The target was a dual specificity protein phosphatase from an unclassified Spiroplasma, possibly a single domain of it.

Target sequence: MKNYRKIINYLYLGDYQSKPAFCEFIVSAASDFFAQKIPNLDDQSEQVYLSDDKKELYLNLLDYPEIGTLDKKVLKAGLNFIDEHLKEEENVFVHCVWGVNRSASLVFIYLVINNHLSQDNFHSAWKQFKKNYSRANPNPAYWHYLNHEFPYNDLKNK

Starting minibinder sequence: SPELRRRLREIIERLLRLIDRIRRVREAEDRRELEEIEREFKQVKARAEQDPDLVNVPWYAQQGIYMAEYLLEGYIVPPSQFNLLRRGRRLVR

Predicted starting complex, target first:
């Protein structure tokens, strides 16, 4: 539980207390930490906060098990941030609280969309992902989304 | 059904008591009690997994397991994780 894992070059995943020092850019995929940034927002309805130095992206992703919890706009913001920095060969650390649901799901989606994992079969792609990141344990809402929206065509049209 | 509602109430009440215990133990840093709480969360999870009508109960129990493991390793559990009391209660209605 308490560690990070290298997923692909420049992309790292783990719990909120395991950020490697060499990762300059952070995606905080947890409403838990987003809530702390709400006073800094110009528009209080925003679900995404980018730090002033543009190195830390906070996503309002809820860890609720009810189907329909996920917000595609928020996921897309996270995916775009990861893609932007990986293309510049900059190290990105993606986390939530435990590193098992929200952050793991976001990274899995990124890998599928960018053809690092199979786009043809969800269970095959998931099996490959779990080989590298065995901690992944999506909640019912995230599992339902990951399975039923595969291969995430709505999130590819950026 | 009345029988399903009774089973759900019993297991959710057990879950809520465990969450309350782990909140109190967090401040006392009692490692033996944390290990017992983790064990009991695992028992709740296993029982709930055997009952397909208890759809989200295994997930709530799993959050308790993570909290106990984090505390045993000396890590800080964010206060938001205790929201399980409010969310778990919704399963009974």
């Amino acid at each position: 539980m308490k560690n990070y894992r290298k997923i692909i070059n420049y992309l790292y995943l783990g719990d909120y207390q395991s950020k490697p020092a060499f990762c300059e850019f952070i995606v905080s995929a947890a409403s838990d930490f987003f809530a702390q940034k709400i006073p800094n927002l110009d528009d209080q309805s925003e679900q995404v906060y980018l730090s002033d130095d543009k190195k830390e992206l906070y996503l309002n992703l809820l860890d609720y098990p009810e189907i329909g919890t996920l917000d595609k706009k928020v996921l897309k913001a996270g995916l775009n941030f990861i893609d932007e920095h990986l293309k510049e060969e900059e190290n990105v650390f993606v986390h939530c609280v435990w590193g098992v649901n929200r952050s793991a799901s976001l990274v899995f989606i990124y890998l599928v969309i960018n053809n690092h994992l199979s786009q043809d079969n969800f269970h095959s792609a998931w099996k490959q992902f779990k080989k590298n990141y065995s901690r992944a344990n999506p909640n019912p809402a995230y599992w339902h989304y990951l399975n039923h929206e595969f291969p995430y065509n709505d999130l590819k049209n950026k | 059904s009345p029988e399903l509602r009774r089973r759900l109430r019993e297991i959710i009440e057990r879950l809520l008591r465990l969450i309350d215990r782990i909140r109190r133990v967090r401040e006392a840093e009692d490692r033996r009690e944390l290990e017992e709480i983790e064990r009991e969360f695992k028992q709740v999870k296993a029982r709930a997994e055997q009952d397909p009508d208890l759809v989200n109960v295994p997930w709530y129990a799993q959050q308790g397991i993570y909290m106990a493991e984090y505390l045993l390793e000396g890590y800080i559990v964010p206060p938001s994780q205790f929201n399980l009391l409010r969310r778990g209660r919704r399963l009974v209605r």

All structures and effects on binding described here were computed, and none was tested experimentally.

## Mutant 1

Q81R replaced a glutamine in binder helix 4 that hydrogen-bonded to target Asp32 and Trp98 and packed against Val97 and Trp98. The mutant scored above the starting design and became the baseline. Arg81 kept the packing and formed salt bridges with target Asp32 and Asp63, which probably outweighed repulsion from nearby Arg102.

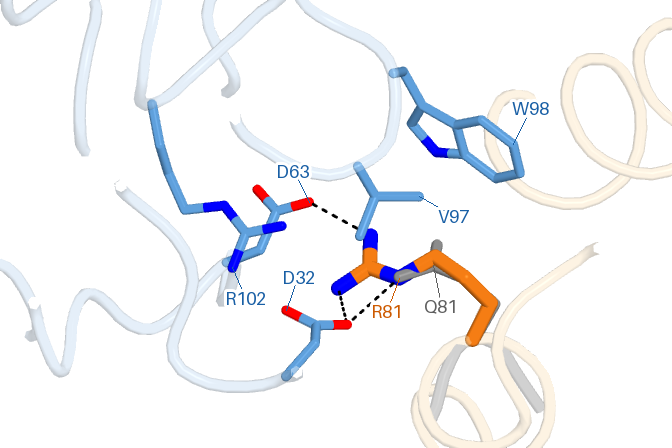
Q81R beside target Asp32, Asp63, Val97, Trp98 and Arg102, with the old side chain gray, the new one orange and target residues blue. Dashes in these pictures mark polar contacts in a single prediction; the text counts only contacts that most of the models share.

## Mutant 2

Q62D and Y70T altered helix 3, and R87S helix 4. Binder Gln62 had grazed target Asn137, Arg87 had contacted Tyr64, and Tyr70 had hydrogen-bonded to Asp15 within a patch including Met1, Lys2, Tyr16 and Trp98. This combination scored below the baseline and was dropped. Binder Asp62 gained a hydrogen bond to Asn137, but Thr70 reached only Trp98, suggesting that it was too small to cover the patch.

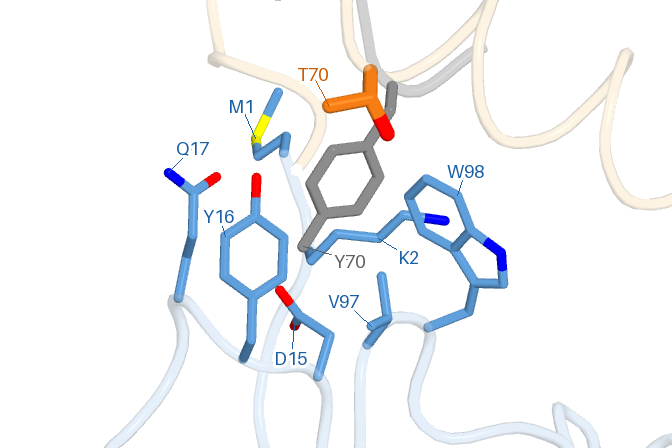
Y70T with target Met1, Lys2, Asp15, Tyr16 and Trp98.

## Mutant 3

E69Y, Y70F and E73Q all lay in helix 3. Binder Glu69 had no steady partner and Glu73 only brushed target Met1, whereas Tyr70 hydrogen-bonded to Asp15. The mutant fell far below the baseline, with no reliable binding arrangement predicted. Loss of the Tyr70 hydroxyl was a plausible cause, though not an isolated one.

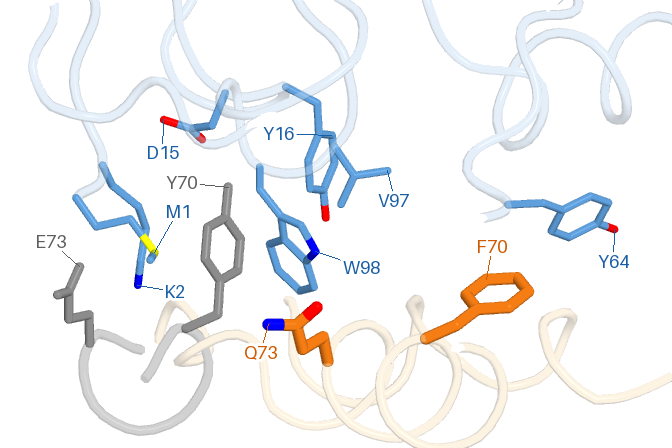
Y70F and E73Q laid onto the baseline pose, near target Met1, Asp15, Tyr16 and Trp98.

## Mutant 4

R81E, R87H and L91E changed helix 4, where Arg81 paired with target Asp32 and Asp63, Arg87 contacted Tyr64, and Leu91 contacted Glu66. The result scored far below the baseline. Although binder His87 hydrogen-bonded to target Glu66, the new Glu81 faced both aspartates and Glu91 faced Glu66, making charge repulsion the likely explanation.

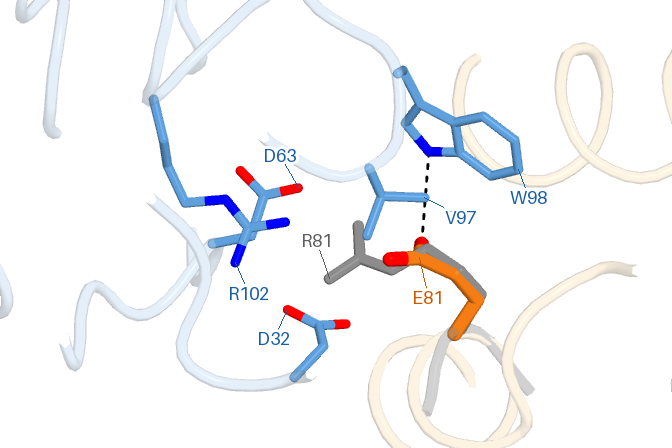
R81E with target Asp32, Asp63, Trp98 and Arg102.

## Mutant 5

This mutant combined Q63R, Y66E, Y75H and R87K. Binder Gln63 had hydrogen-bonded to target Trp98, and Tyr66 to Asn137 while packing on Trp98 and Val100. Loop residue Tyr75 had touched Lys2 and Gln17, and Arg87 had touched Tyr64. The set scored below the baseline and was discarded. Binder Arg63 formed a salt bridge with target Asp63, but binder Glu66 hardly reached Trp98, Met67 lost it, and Tyr70 lost target Asp15. Poorer coverage around Trp98 may have outweighed the new ion pair.

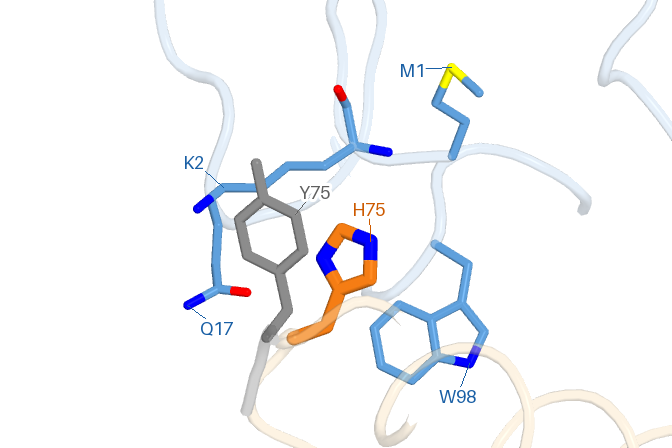
Y75H with target Met1, Lys2, Gln17 and Trp98.

## Mutant 6

E27K, N56Y, I76P and R87H were introduced together. Binder Glu27 had no lasting target contact, Asn56 in helix 3 touched Pro65, loop residue Ile76 made backbone hydrogen bonds to Tyr16 and Gln17, and Arg87 touched Tyr64. The mutant scored above the baseline, and all four substitutions were carried forward. Tyr56 spread across target Pro65, Glu66 and Pro140, His87 hydrogen-bonded to Glu66, and Pro76 kept only the Tyr16 bond. Aromatic packing against the prolines and a stiffer binder loop may both have helped.

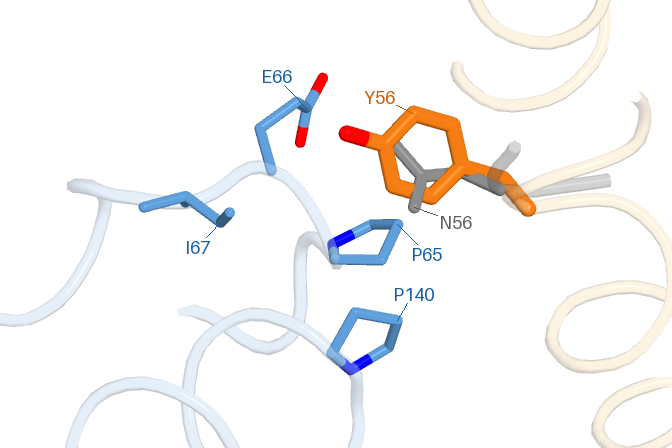
N56Y with target Pro65, Glu66, Ile67 and Pro140.

## Mutant 7

Y60F, Y70F, Y75M and R81L replaced binder residues that respectively contacted target Pro65, hydrogen-bonded to Asp15, touched Met1, and paired with Asp32 and Asp63. The design scored far below the baseline and could not be placed reliably on the target. Removing the Tyr70 hydroxyl and the Arg81 charge together probably cost important polar anchors.

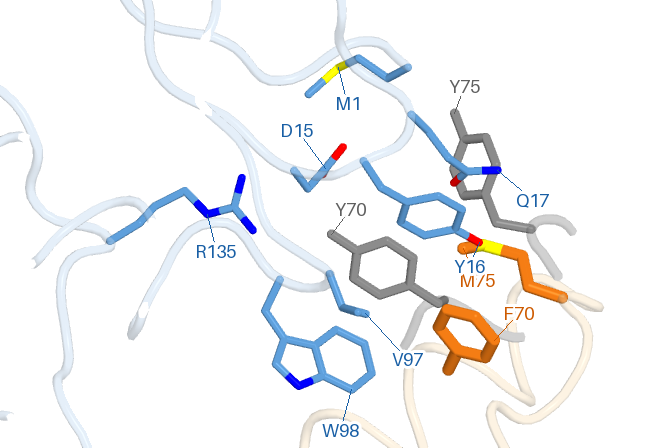
Y70F and Y75M near target Met1, Asp15, Tyr16, Gln17 and Trp98.

## Mutant 8

I22M changed a helix 1 residue with no steady target contact, Q63N shortened a side chain hydrogen-bonded to target Trp98, and L91R replaced a leucine lying against target Glu66. Scoring above the baseline, this mutant replaced it. Binder Asn63 kept the Trp98 bond, and Tyr60 took over from His87 in hydrogen-bonding to Glu66. Arg91 may have suited that acidic neighbor, but no salt bridge appeared, and the contacts did not clearly explain the gain.

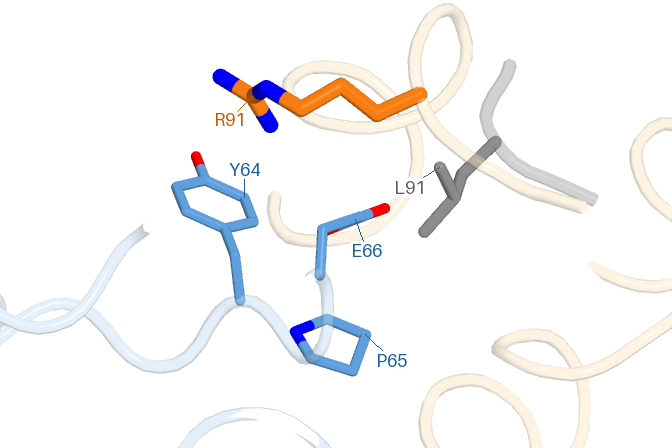
L91R with target Tyr64, Pro65 and Glu66.

## Mutant 9

D20R and E38K, which changed residues without steady target contacts, accompanied W59Y and R81S. Trp59 in helix 3 had hydrogen-bonded to the backbone of target Asp63 and packed on Asp63, Pro65, Asn101 and Asn139, while Arg81 supplied its salt bridges. The mutant scored below the baseline and was not kept. Tyr59 retained only Pro65 and Asn139, and Ser81 scarcely reached the target, so either smaller side chain could have been responsible.

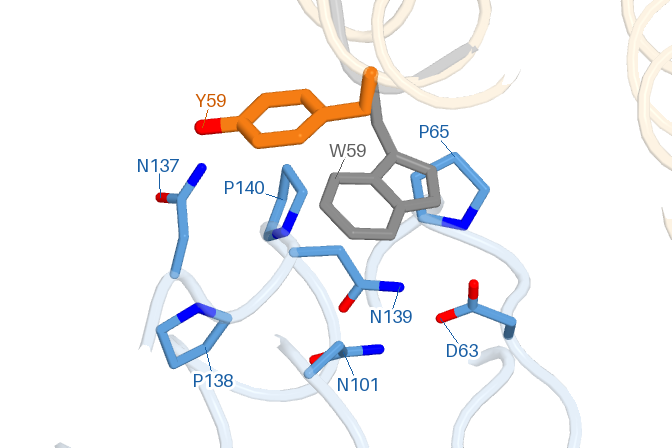
W59Y with target Asp63, Pro65, Asn101 and Asn139.

## Mutant 10

The substitutions were Y66L, Y75F and L84F. Binder Tyr66 had contacted target Trp98, Val100 and Asn137, Tyr75 had contacted Met1 and Gln17, and Leu84 in helix 4 had rested on Tyr64. The mutant scored about level with the baseline, which was retained. Leu66 held only Trp98, Phe75 lost a hydrogen bond to the Met1 backbone but touched Lys2 and Gln17, and Phe84 added target Asp63. These positions may tolerate hydrophobic replacements, or gains and losses may have canceled.

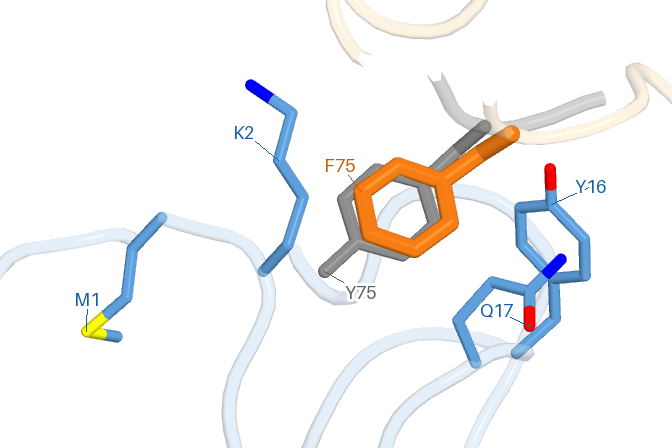
Y75F with target Met1, Lys2, Tyr16 and Gln17.

## Mutant 11

Y66P, M67D, P76I and G88E came next. Binder Tyr66 and Met67 had both packed on target Trp98, the Pro76 backbone had bonded to Tyr16, and Gly88 had skimmed Tyr64 and Glu66. This design landed far below the baseline, without a dependable pose. Proline could have disrupted helix 3, and the added carboxylates probably suited neither Trp98 nor the acidic surface near helix 4.

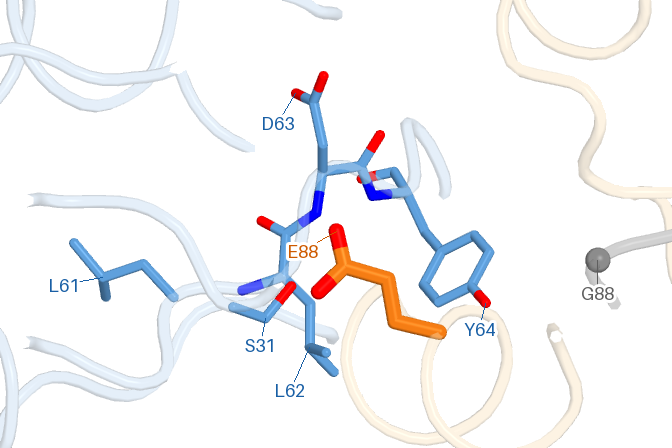
G88E laid onto the baseline pose, near target Leu62, Asp63 and Tyr64.

## Mutant 12

Y56L, Y60F, R81E and R91Q affected binder Tyr56, Tyr60 and Arg91, all in contact with target Glu66, and Arg81, paired with Asp32 and Asp63. The mutant scored far below the baseline. Leu56 and Phe60 lost Glu66, Gln91 barely reached it, and Glu81 again faced the aspartates. Repulsion probably compounded the lost contacts.

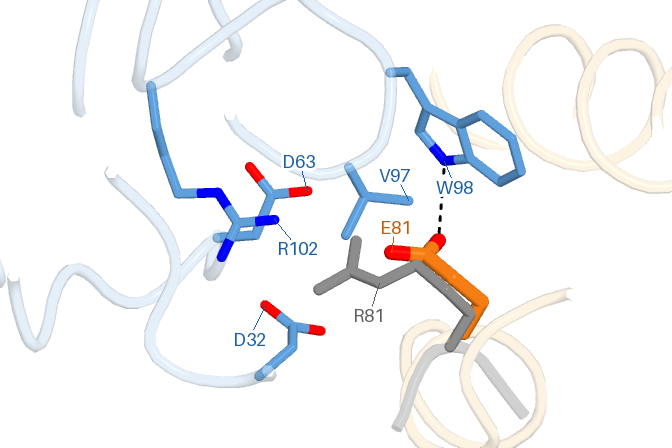
R81E beside target Asp32, Asp63, Val97 and Trp98.

## Mutant 13

Y56H, V77L, S80H and H87V were combined. Binder Tyr56 had covered target Pro65, Glu66 and Pro140, loop residue Val77 had packed on Trp98, Ser80 had hydrogen-bonded to Asp32, and His87 had grazed Tyr64. The score was far below the baseline, and the placement was uncertain. Larger side chains at binder positions 77 and 80 may have crowded the interface, but the cause was unresolved.

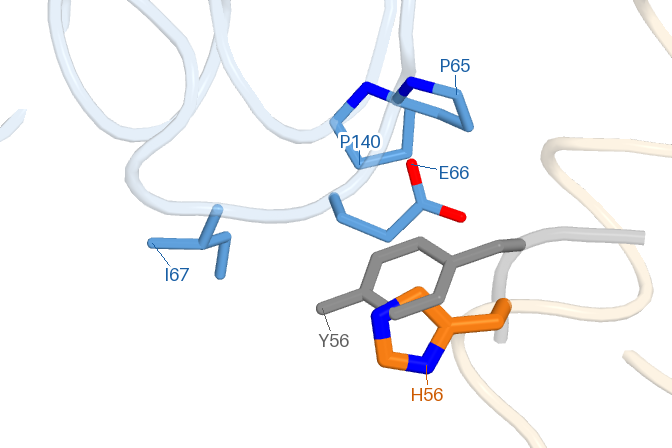
Y56H laid onto the baseline pose, near target Pro65, Glu66 and Pro140.

## Mutant 14

Q62R, E73Q and H87D changed binder residues that lightly touched target Asn137, Met1 and Tyr64, respectively. P78M replaced a loop proline nestled against Tyr16, Phe33 and Val97. The mutant scored far below the baseline and yielded no trustworthy complex. Pro78 had the most packing to lose, making its replacement the leading suspect.

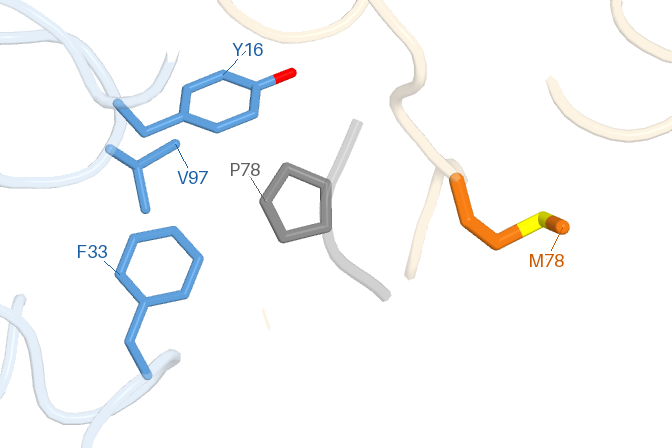
P78M laid onto the baseline pose, near target Tyr16, Phe33 and Val97.

## Mutant 15

P78S alone replaced the same binder proline against target Tyr16, Phe33 and Val97. This single substitution scored far below the baseline, leaving no reliable pose. Since the methionine-containing mutant had also fared poorly, the site probably needed proline's compact ring or backbone rigidity beyond hydrophobicity alone.

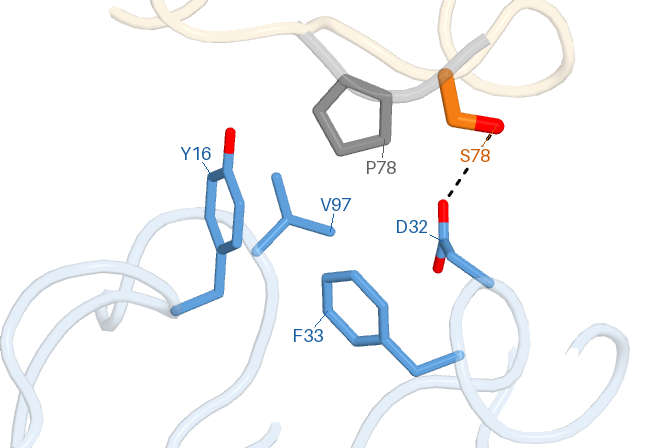
P78S with target Tyr16, Asp32, Phe33 and Val97.

## Mutant 16

W59Q, V77W and R91F replaced binder Trp59, which lay against target Asp63, Pro65, Asn101 and Asn139, along with Val77 against Trp98 and Arg91 against Glu66. The design scored far below the baseline, and its position on the target was unresolved. Losing the broad indole at position 59 or forcing one into position 77 could each have contributed.

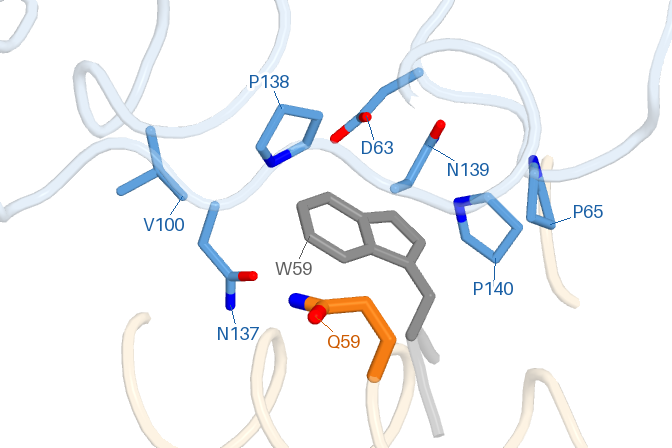
W59Q laid onto the baseline pose, near target Asp63, Pro65, Asn139 and Pro140.

## Final design and target preferences

Mutant 8 was the best design overall and scored far above the start, with a confidently predicted interface. It carried I22M, E27K, N56Y, Q63N, I76P, Q81R, R87H and L91R.

Final sequence: SPELRRRLREIIERLLRLIDRMRRVRKAEDRRELEEIEREFKQVKARAEQDPDLVYVPWYAQNGIYMAEYLLEGYPVPPSRFNLLRHGRRRVR

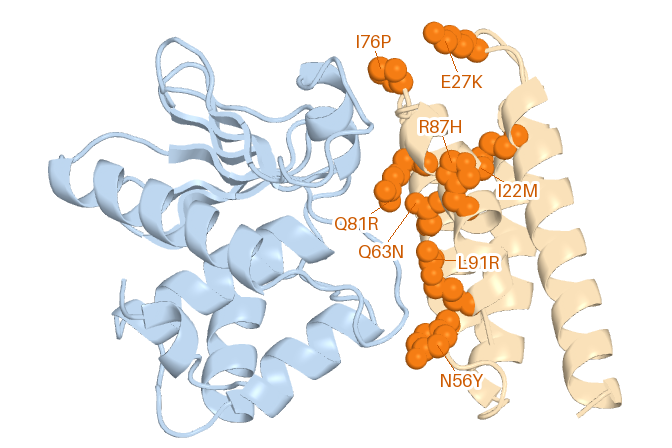
The final complex, with the target pale blue, the binder pale orange and side chains differing from the start shown as orange spheres.

Single substitutions gave the clearest evidence: the predictions favored arginine at binder position 81, between target Asp32 and Asp63, and proline at 78, against Tyr16, Phe33 and Val97.

Combined substitutions suggested further preferences. Binder Tyr70 supplied a ring for target Tyr16 and Trp98 and a hydroxyl for Asp15, while Tyr56, Trp59 and Tyr60 provided aromatic cover around target Pro65. Target Trp98 appeared best served by an amide at binder position 63 and hydrophobic packing from 66, 67 and 77. Binder positions 66, 75 and 84 seemed to allow some hydrophobic variation.

The predictions disfavored acidic side chains facing target Asp32, Asp63, Glu66 or Trp98, smaller residues at binder positions 59 and 70, loss of the Tyr70 hydroxyl or the Pro78 ring and, more tentatively, proline within helix 3 or added bulk at 77 and 80.